Tuning an antibody against ClpS

The target is the ATP-dependent Clp protease adaptor ClpS from Chitinophagales, or possibly one domain of it: METEVLPIEKVAGPDTTGGARVILFNDDYHTFDEVIYQLILAINCSYKVGEKMAQTVHTEGKCLVYVGPMEECLSVSAILEEIDLKTQIDFD

The starting antibody Fv, numbered sequentially along each chain, is: VH: DVQLVESGGGLVQPGGSRKLSCAASGFTFSDYPFHWVRQAPEMGLEWVAYINDKGSVKYYGDTVKGRFTISRDNPKNTLFLQMTSLRSEDTAMYYCARVMDTDRYGTFAMAYWGQGTSVTVSS VL: NIMLTQSPSSLAVSAGERVTMSCKSTQSLLTYFGQINDLAWYQQKPGQSPKLLIYWGSTRYSGVPDRFTGSGSGTDFTLTINSVQPEDLAVYYCHQTMFPSTFGGGTKLEIK

Co-folded model of the target and the binder:
Amino acid sequence: METEVLPIEKVAGPDTTGGARVILFNDDYHTFDEVIYQLILAINCSYKVGEKMAQTVHTEGKCLVYVGPMEECLSVSAILEEIDLKTQIDFD
Amino acid sequence: DVQLVESGGGLVQPGGSRKLSCAASGFTFSDYPFHWVRQAPEMGLEWVAYINDKGSVKYYGDTVKGRFTISRDNPKNTLFLQMTSLRSEDTAMYYCARVMDTDRYGTFAMAYWGQGTSVTVSS
Amino acid sequence: NIMLTQSPSSLAVSAGERVTMSCKSTQSLLTYFGQINDLAWYQQKPGQSPKLLIYWGSTRYSGVPDRFTGSGSGTDFTLTINSVQPEDLAVYYCHQTMFPSTFGGGTKLEIK
Repeated sequence: METEVLPIEKVAGPDTTGGARVILFNDDYHTFDEVIYQLILAINCSYKVGEKMAQTVHTEGKCLVYVGPMEECLSVSAILEEIDLKTQIDFD
Repeated sequence: DVQLVESGGGLVQPGGSRKLSCAASGFTFSDYPFHWVRQAPEMGLEWVAYINDKGSVKYYGDTVKGRFTISRDNPKNTLFLQMTSLRSEDTAMYYCARVMDTDRYGTFAMAYWGQGTSVTVSS
Repeated sequence: NIMLTQSPSSLAVSAGERVTMSCKSTQSLLTYFGQINDLAWYQQKPGQSPKLLIYWGSTRYSGVPDRFTGSGSGTDFTLTINSVQPEDLAVYYCHQTMFPSTFGGGTKLEIK
């Protein structure tokens, strides 16, 4: 007998899928073009959105760059950290 | 005076490997990002790769991603391009190029170019 | 990727004539909050490496003669040579400097 003994995959509802956030922190090292391009690679944003996020990081020390399921936030953080950008994943 | 001198080109068989060098002088090498740019015979310019001043950021053109590796040895003022899995379409003159300035908001136009080194991939 | 289309592919003029050539981008090259264009122009004479002429769309690089003028913005750019000299025989390339960086196909200028 082949029963589906695996747990039913949890389908995240709105309340569970929007709980994680990726924060990008400033450094004095990376150029704006490096930060912008890495954001485009990580979150598939437009150049203008990446540019605004990079400016926010520069002027305010940090910027929220992604909201979504934890698995996606981990992927975003990993891509950003490939070039030694500093990130943090927040829950709530 | 800024001087960039490429070397390491030559004839190589398809599927082979080649490591290009770019020797730099006349400026503080470790302050600057670099590019590799290539030009196939009778063709235009194609951007190949980028490396930042510390070597911690590397970007590649789609046609070479996964096959080429840019690197630098800052104490030796030398930039490298390691090429593997070479194909006939990689036949080109390869240039190293230094950006104009290092300002975070500055232009990244390629103000200084070497003379190039030729790579021919032929069976 | 941002593609750059240059036209014409080639042209021939007499010395002293005015020449214009075009570079068109598939996306706007205005960056830094609409303040600068990430577009450069290069001259490549036969058998030589490229040489930077213009950056930021219209700013002449140091040592470049004032007969070379860059103009345009956003997606449409023009290089003008106001009075062509014999030494201007070259291929001219436009270049967008964002990542990933791309070049136009070039415009070949010949002197009759």

All structures and binding effects described here are computed predictions, and none has been measured.

The first trial makes the change heavy F108I in CDR-H3, where the phenylalanine rests against target Thr31 and Asp33. This is predicted to boost binding, so the variant becomes the template, the design on which further changes are made. Isoleucine has no steady contact with the target. Perhaps a bulky ring suits this polar patch poorly.

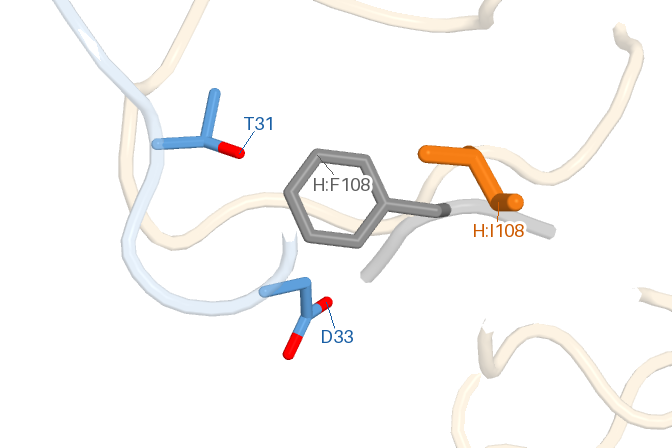
Heavy F108I beside target Thr31 and Asp33, with the old side chain gray, the new one orange and target residues blue. Throughout, dashed lines are the polar contacts of just the one model drawn; a bond that most other predictions lack is treated as absent in the text.

The second trial pairs heavy I108M, at that now disengaged position, with light T31L in CDR-L1, where threonine touches target Tyr47. Predicted binding is far weaker, and both are dropped. The antibody cannot be placed reliably on the target, leaving the cause open.

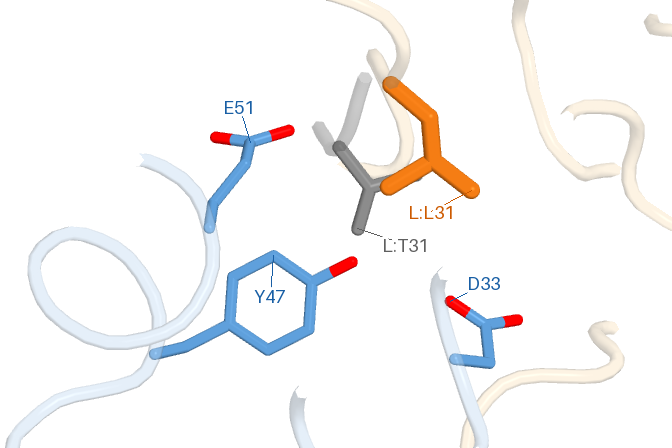
Light T31L near target Asp33, Tyr47 and Glu51.

Next come heavy Y59I in CDR-H2 and light F99P in CDR-L3. The tyrosine hydrogen-bonds to target Gln38 and the Glu34 backbone and leans on Tyr37, while the phenylalanine covers target Asp33 and Tyr37. The pair is predicted to diminish binding sharply and is discarded. No dependable complex emerges, plausibly because target Tyr37 loses both of these aromatic neighbors.

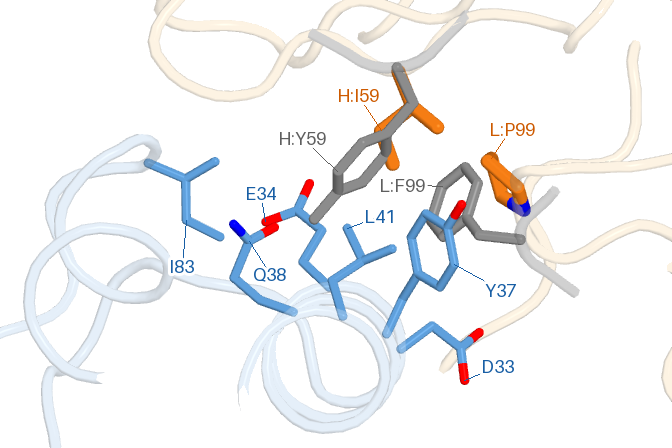
Heavy Y59I and light F99P, overlaid on the earlier pose, near target Asp33, Glu34, Tyr37 and Gln38.

The fourth trial combines heavy K54R and light Y32E. The lysine lies against target Tyr29, and the tyrosine touches target Phe32 while its backbone bonds to target Glu51. Predicted binding is stronger, and both changes enter the template. Arginine stays on Tyr29, and glutamate keeps the backbone bond despite bringing a like charge near Glu51. Heavy Tyr59 gains packing against target Glu34, while light Thr31 eases off target Tyr47. These contacts do not clearly explain the gain.

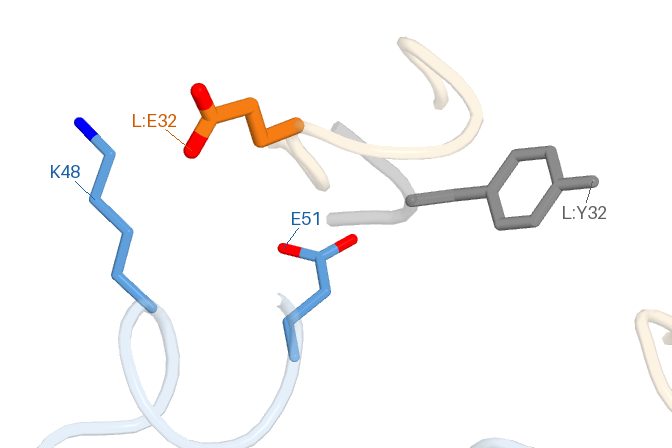
Light Y32E near target Lys48 and Glu51, with the old binder overlaid on the new pose.

Heavy S56N and light E32D follow, replacing a serine that hydrogen-bonds to target Tyr29 and shortening the acid beside target Glu51. They are predicted to boost binding and are carried forward. Asparagine bonds to target Asp84, and the heavy Arg54 backbone picks up a bond to Tyr29. Aspartate keeps the backbone bond to Glu51, packs against it and forms a salt bridge with target Lys48. Either site could account for the improvement.

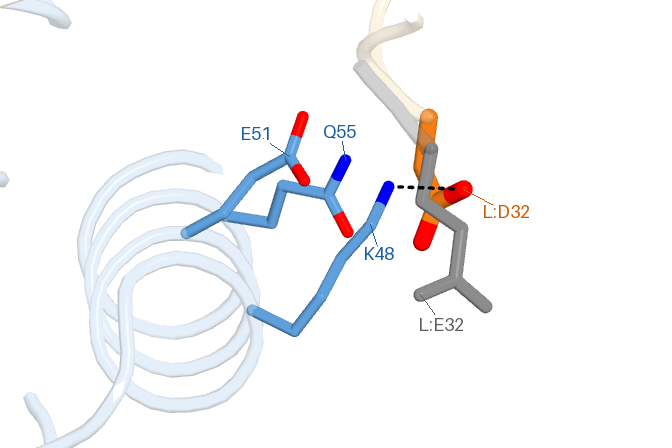
Light E32D among target Lys48, Glu51 and Gln55.

The sixth trial tries heavy R54L and heavy Y59H, altering the partners of target Tyr29 and of target Glu34, Tyr37 and Gln38, respectively. Predicted binding is much weaker, so the template stands. The pose is uncertain, but histidine may be too short to reproduce tyrosine's hydrogen bonds.

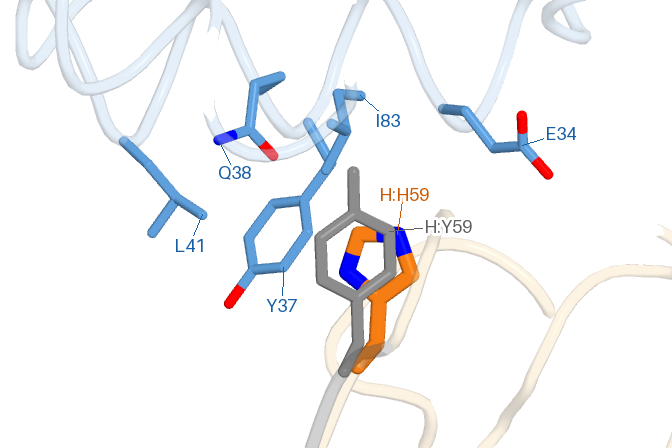
Heavy Y59H, overlaid on the earlier pose, near target Glu34, Tyr37 and Gln38.

In the seventh trial, heavy R104K accompanies light F99M. The arginine bonds to the target backbone at Asp27, His30 and Phe32 and touches Asp28, while the phenylalanine sits on target Asp33 and Tyr37. These changes are predicted to diminish binding greatly, and neither is kept. Without a trustworthy structure, their effects cannot be separated.

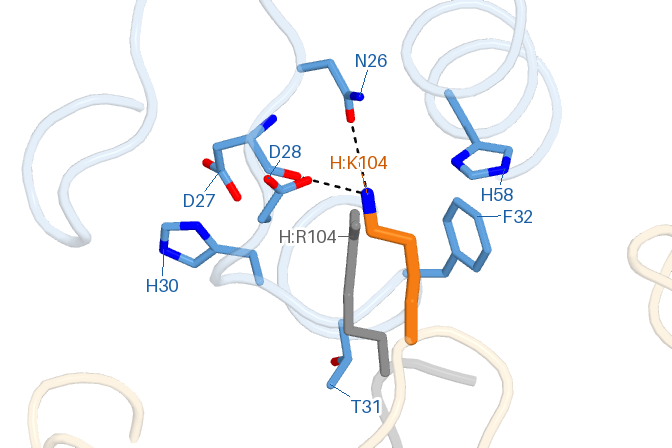
Heavy R104K beside target Asp27, Asp28, His30 and Phe32.

The eighth trial applies heavy Y59D and heavy R104F, changing the residues that grip the target's Glu34 helix and Asp27 loop. With predicted binding far weaker, the variant is set aside. It has no reliable pose, though an acid near Glu34 and a ring unable to hydrogen-bond to the loop are both plausible liabilities.

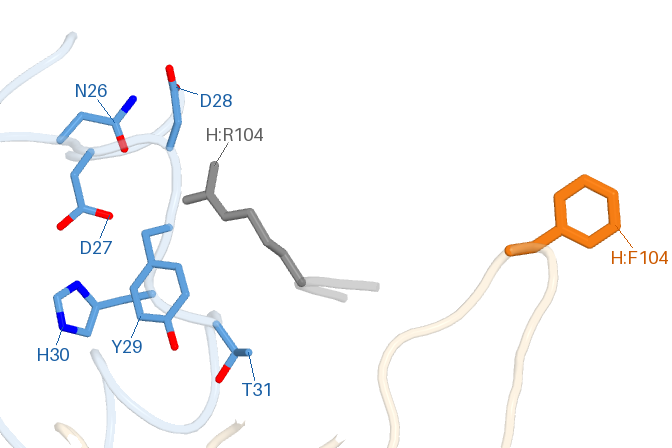
Heavy R104F, overlaid on the earlier pose, along the target loop from Asn26 to Thr31.

Heavy Y59R and heavy Y105M make up the ninth trial. The first tyrosine lies along that same helix, and the second touches target Phe32 and hydrogen-bonds to His58. The combination is predicted to diminish binding severely and is dropped. No convincing arrangement appears, possibly because flexible side chains replace flat rings poorly here.

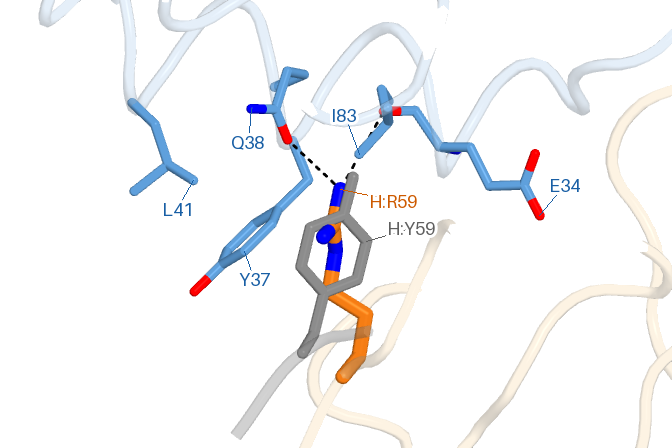
Heavy Y59R near target Glu34, Tyr37 and Gln38.

The tenth trial introduces heavy G106R and light T31I. The glycine only grazes target Asp33, as the threonine does target Tyr47, Lys48 and Glu51. Predicted binding is essentially unchanged, and the template stays. Arginine forms salt bridges with target Asp33 and Glu51, and both new residues contact Tyr47. However, heavy Asn52 and Asp53 lose their bonds to target Tyr29, which may cancel the gains.

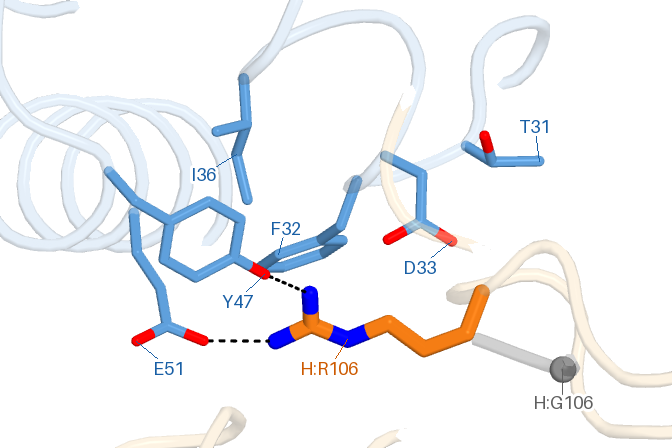
Heavy G106R among target Phe32, Asp33, Tyr47 and Glu51.

Next, heavy Y50S replaces a tyrosine that hydrogen-bonds to target Glu34, and light T31W enlarges the threonine near target Tyr47. Predicted binding is much weaker, and both are rejected. No pose is dependable. Serine may fall short of Glu34, or tryptophan may crowd the interface.

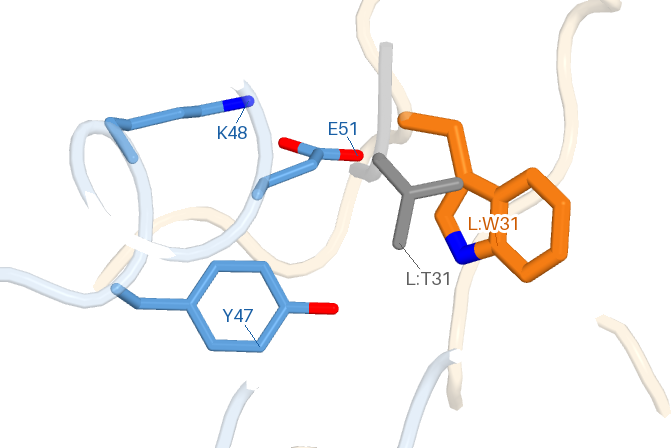
Light T31W, overlaid on the earlier pose, near target Tyr47, Lys48 and Glu51.

The twelfth trial makes heavy Y50D and heavy N56S, at residues bonded to target Glu34 and Asp84, respectively. It is predicted to diminish binding steeply, leaving the template as it was. The complex is uncertain, but earlier templates accommodated heavy Ser56, so repulsion between the new aspartate and Glu34 seems the likelier cause.

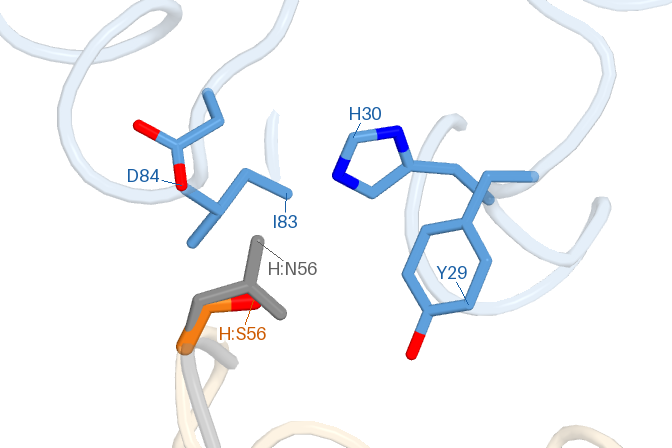
Heavy N56S, overlaid on the earlier pose, near target Tyr29 and Asp84.

Heavy Y59H returns at the target's Glu34 helix, now with light F33R, where phenylalanine touches target Phe32 and Gln55. Predicted binding is far weaker, and the pair is discarded. Arginine makes salt bridges to target Asp33 and Glu51, but histidine retains only the Tyr37 contact. Heavy Tyr50, Asn52 and Asp53 also lose their previous hydrogen bonds. New charge pairs apparently cannot make up for a disturbed CDR-H2.

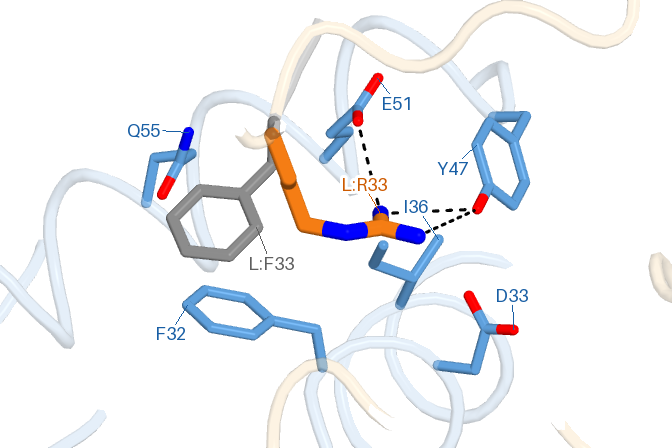
Light F33R among target Phe32, Asp33, Glu51 and Gln55.

The fourteenth trial joins heavy R54I, at the contact with target Tyr29, to heavy V57N, where valine nestles against target Glu34 and Ile83. These are predicted to diminish binding substantially and are not kept. The antibody has no reliable placement. A branched residue may fit poorly against Tyr29, or a polar amide may suit Ile83 badly.

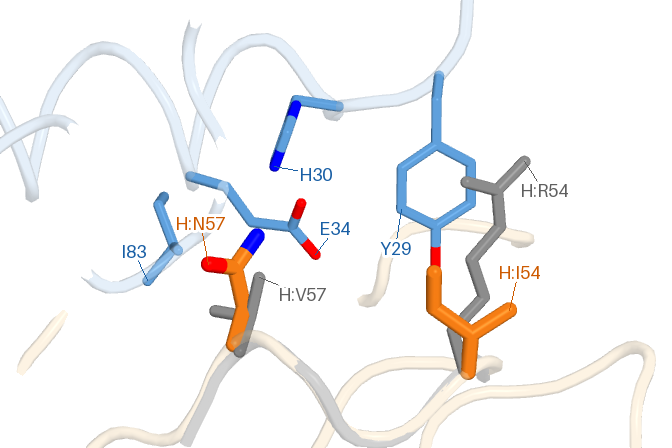
Heavy V57N and R54I, overlaid on the earlier pose, near target Tyr29, Glu34 and Ile83.

The fifteenth trial brings heavy Y105F and light M98R. The tyrosine touches target Phe32 and bonds to His58, while the methionine rests on target Tyr47. Predicted binding is stronger, and the template takes both. Phenylalanine packs against Phe32 and His58, suggesting that the ring matters more than the hydroxyl. Arginine keeps the Tyr47 contact, and heavy Tyr50 gains packing against target Glu34. Neither change can be credited alone.

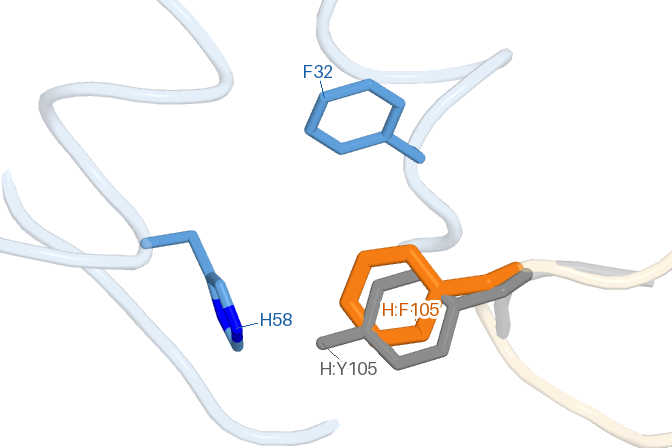
Heavy Y105F beside target Phe32 and His58.

Heavy Y59F and light D32G come next. The tyrosine bonds to target Gln38 and the Glu34 backbone, and the aspartate's backbone bonds to target Glu51. The pair is predicted to diminish binding sharply and is dropped. No trustworthy pose results. The missing hydroxyl may be responsible, although glycine could also loosen CDR-L1.

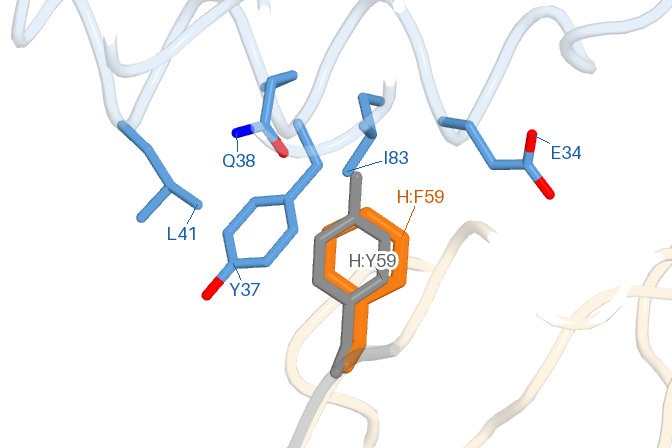
Heavy Y59F, overlaid on the earlier pose, near target Glu34, Tyr37 and Gln38.

The seventeenth trial combines heavy R104K with light F33N. The arginine holds the target's Asp27 loop, and the phenylalanine contacts target Phe32, Glu51 and Gln55. Predicted binding is about the same, so the template stays. Lysine bonds to target Asn26 and the backbones of Asp27 and Phe32, while asparagine makes no lasting contact. Lysine thus seems workable, which points to light F99M as the likelier problem in the seventh trial.

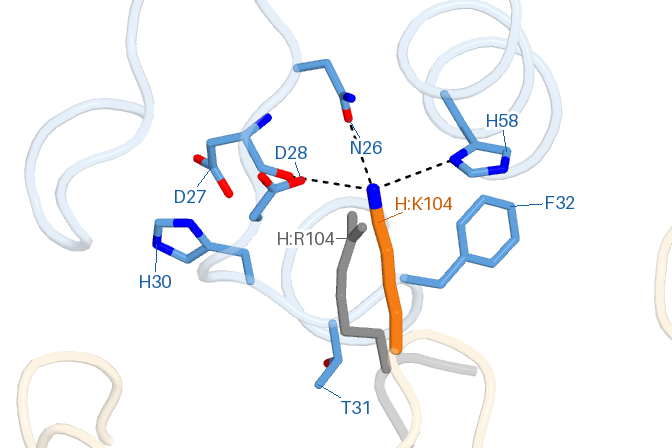
Heavy R104K beside target Asn26, Asp27, Thr31 and Phe32.

The best design is the template from the fifteenth trial, with predicted binding far stronger than at the start and a confidently modelled interface. It carries heavy K54R, S56N, Y105F and F108I, plus light Y32D and M98R: VH: DVQLVESGGGLVQPGGSRKLSCAASGFTFSDYPFHWVRQAPEMGLEWVAYINDRGNVKYYGDTVKGRFTISRDNPKNTLFLQMTSLRSEDTAMYYCARVMDTDRFGTIAMAYWGQGTSVTVSS VL: NIMLTQSPSSLAVSAGERVTMSCKSTQSLLTDFGQINDLAWYQQKPGQSPKLLIYWGSTRYSGVPDRFTGSGSGTDFTLTINSVQPEDLAVYYCHQTRFPSTFGGGTKLEIK

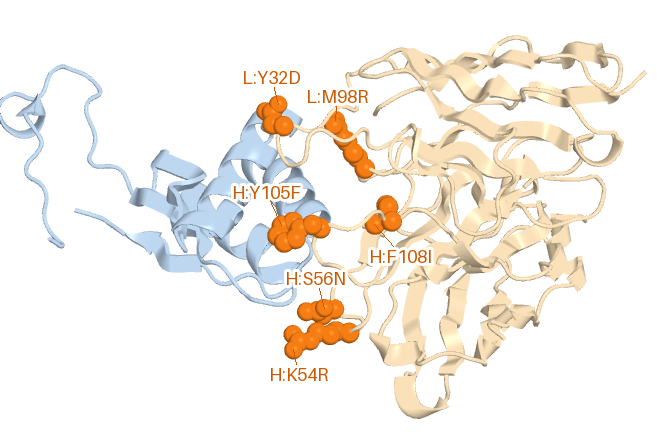
The final complex, with the target pale blue, the binder pale orange and side chains that differ from the start as orange spheres.

Against this target, the predictions favor tyrosines at heavy 50 and 59, which both pack against and hydrogen-bond to the target's Glu34 helix. They also favor heavy Val57 against target Ile83, and light Phe99 and Pro100 against target Tyr37. Heavy 104 suits a long, positive hydrogen-bond donor for the target's Asp27 loop, and heavy 105 an aromatic ring for target Phe32 and His58. Around these, the favored set has arginines at heavy 54 and light 98 lying on target tyrosines, asparagine at heavy 56 reaching target Asp84, aspartate at light 32, and isoleucine over phenylalanine at heavy 108.

The predictions disfavor replacing heavy Tyr50, heavy Tyr59 or light Phe99. Every such variant has far weaker predicted binding, though each also carries a second change. They likewise give no reason to pursue salt bridges to target Asp33 and Glu51 at the cost of the hydrogen bonds made by CDR-H2.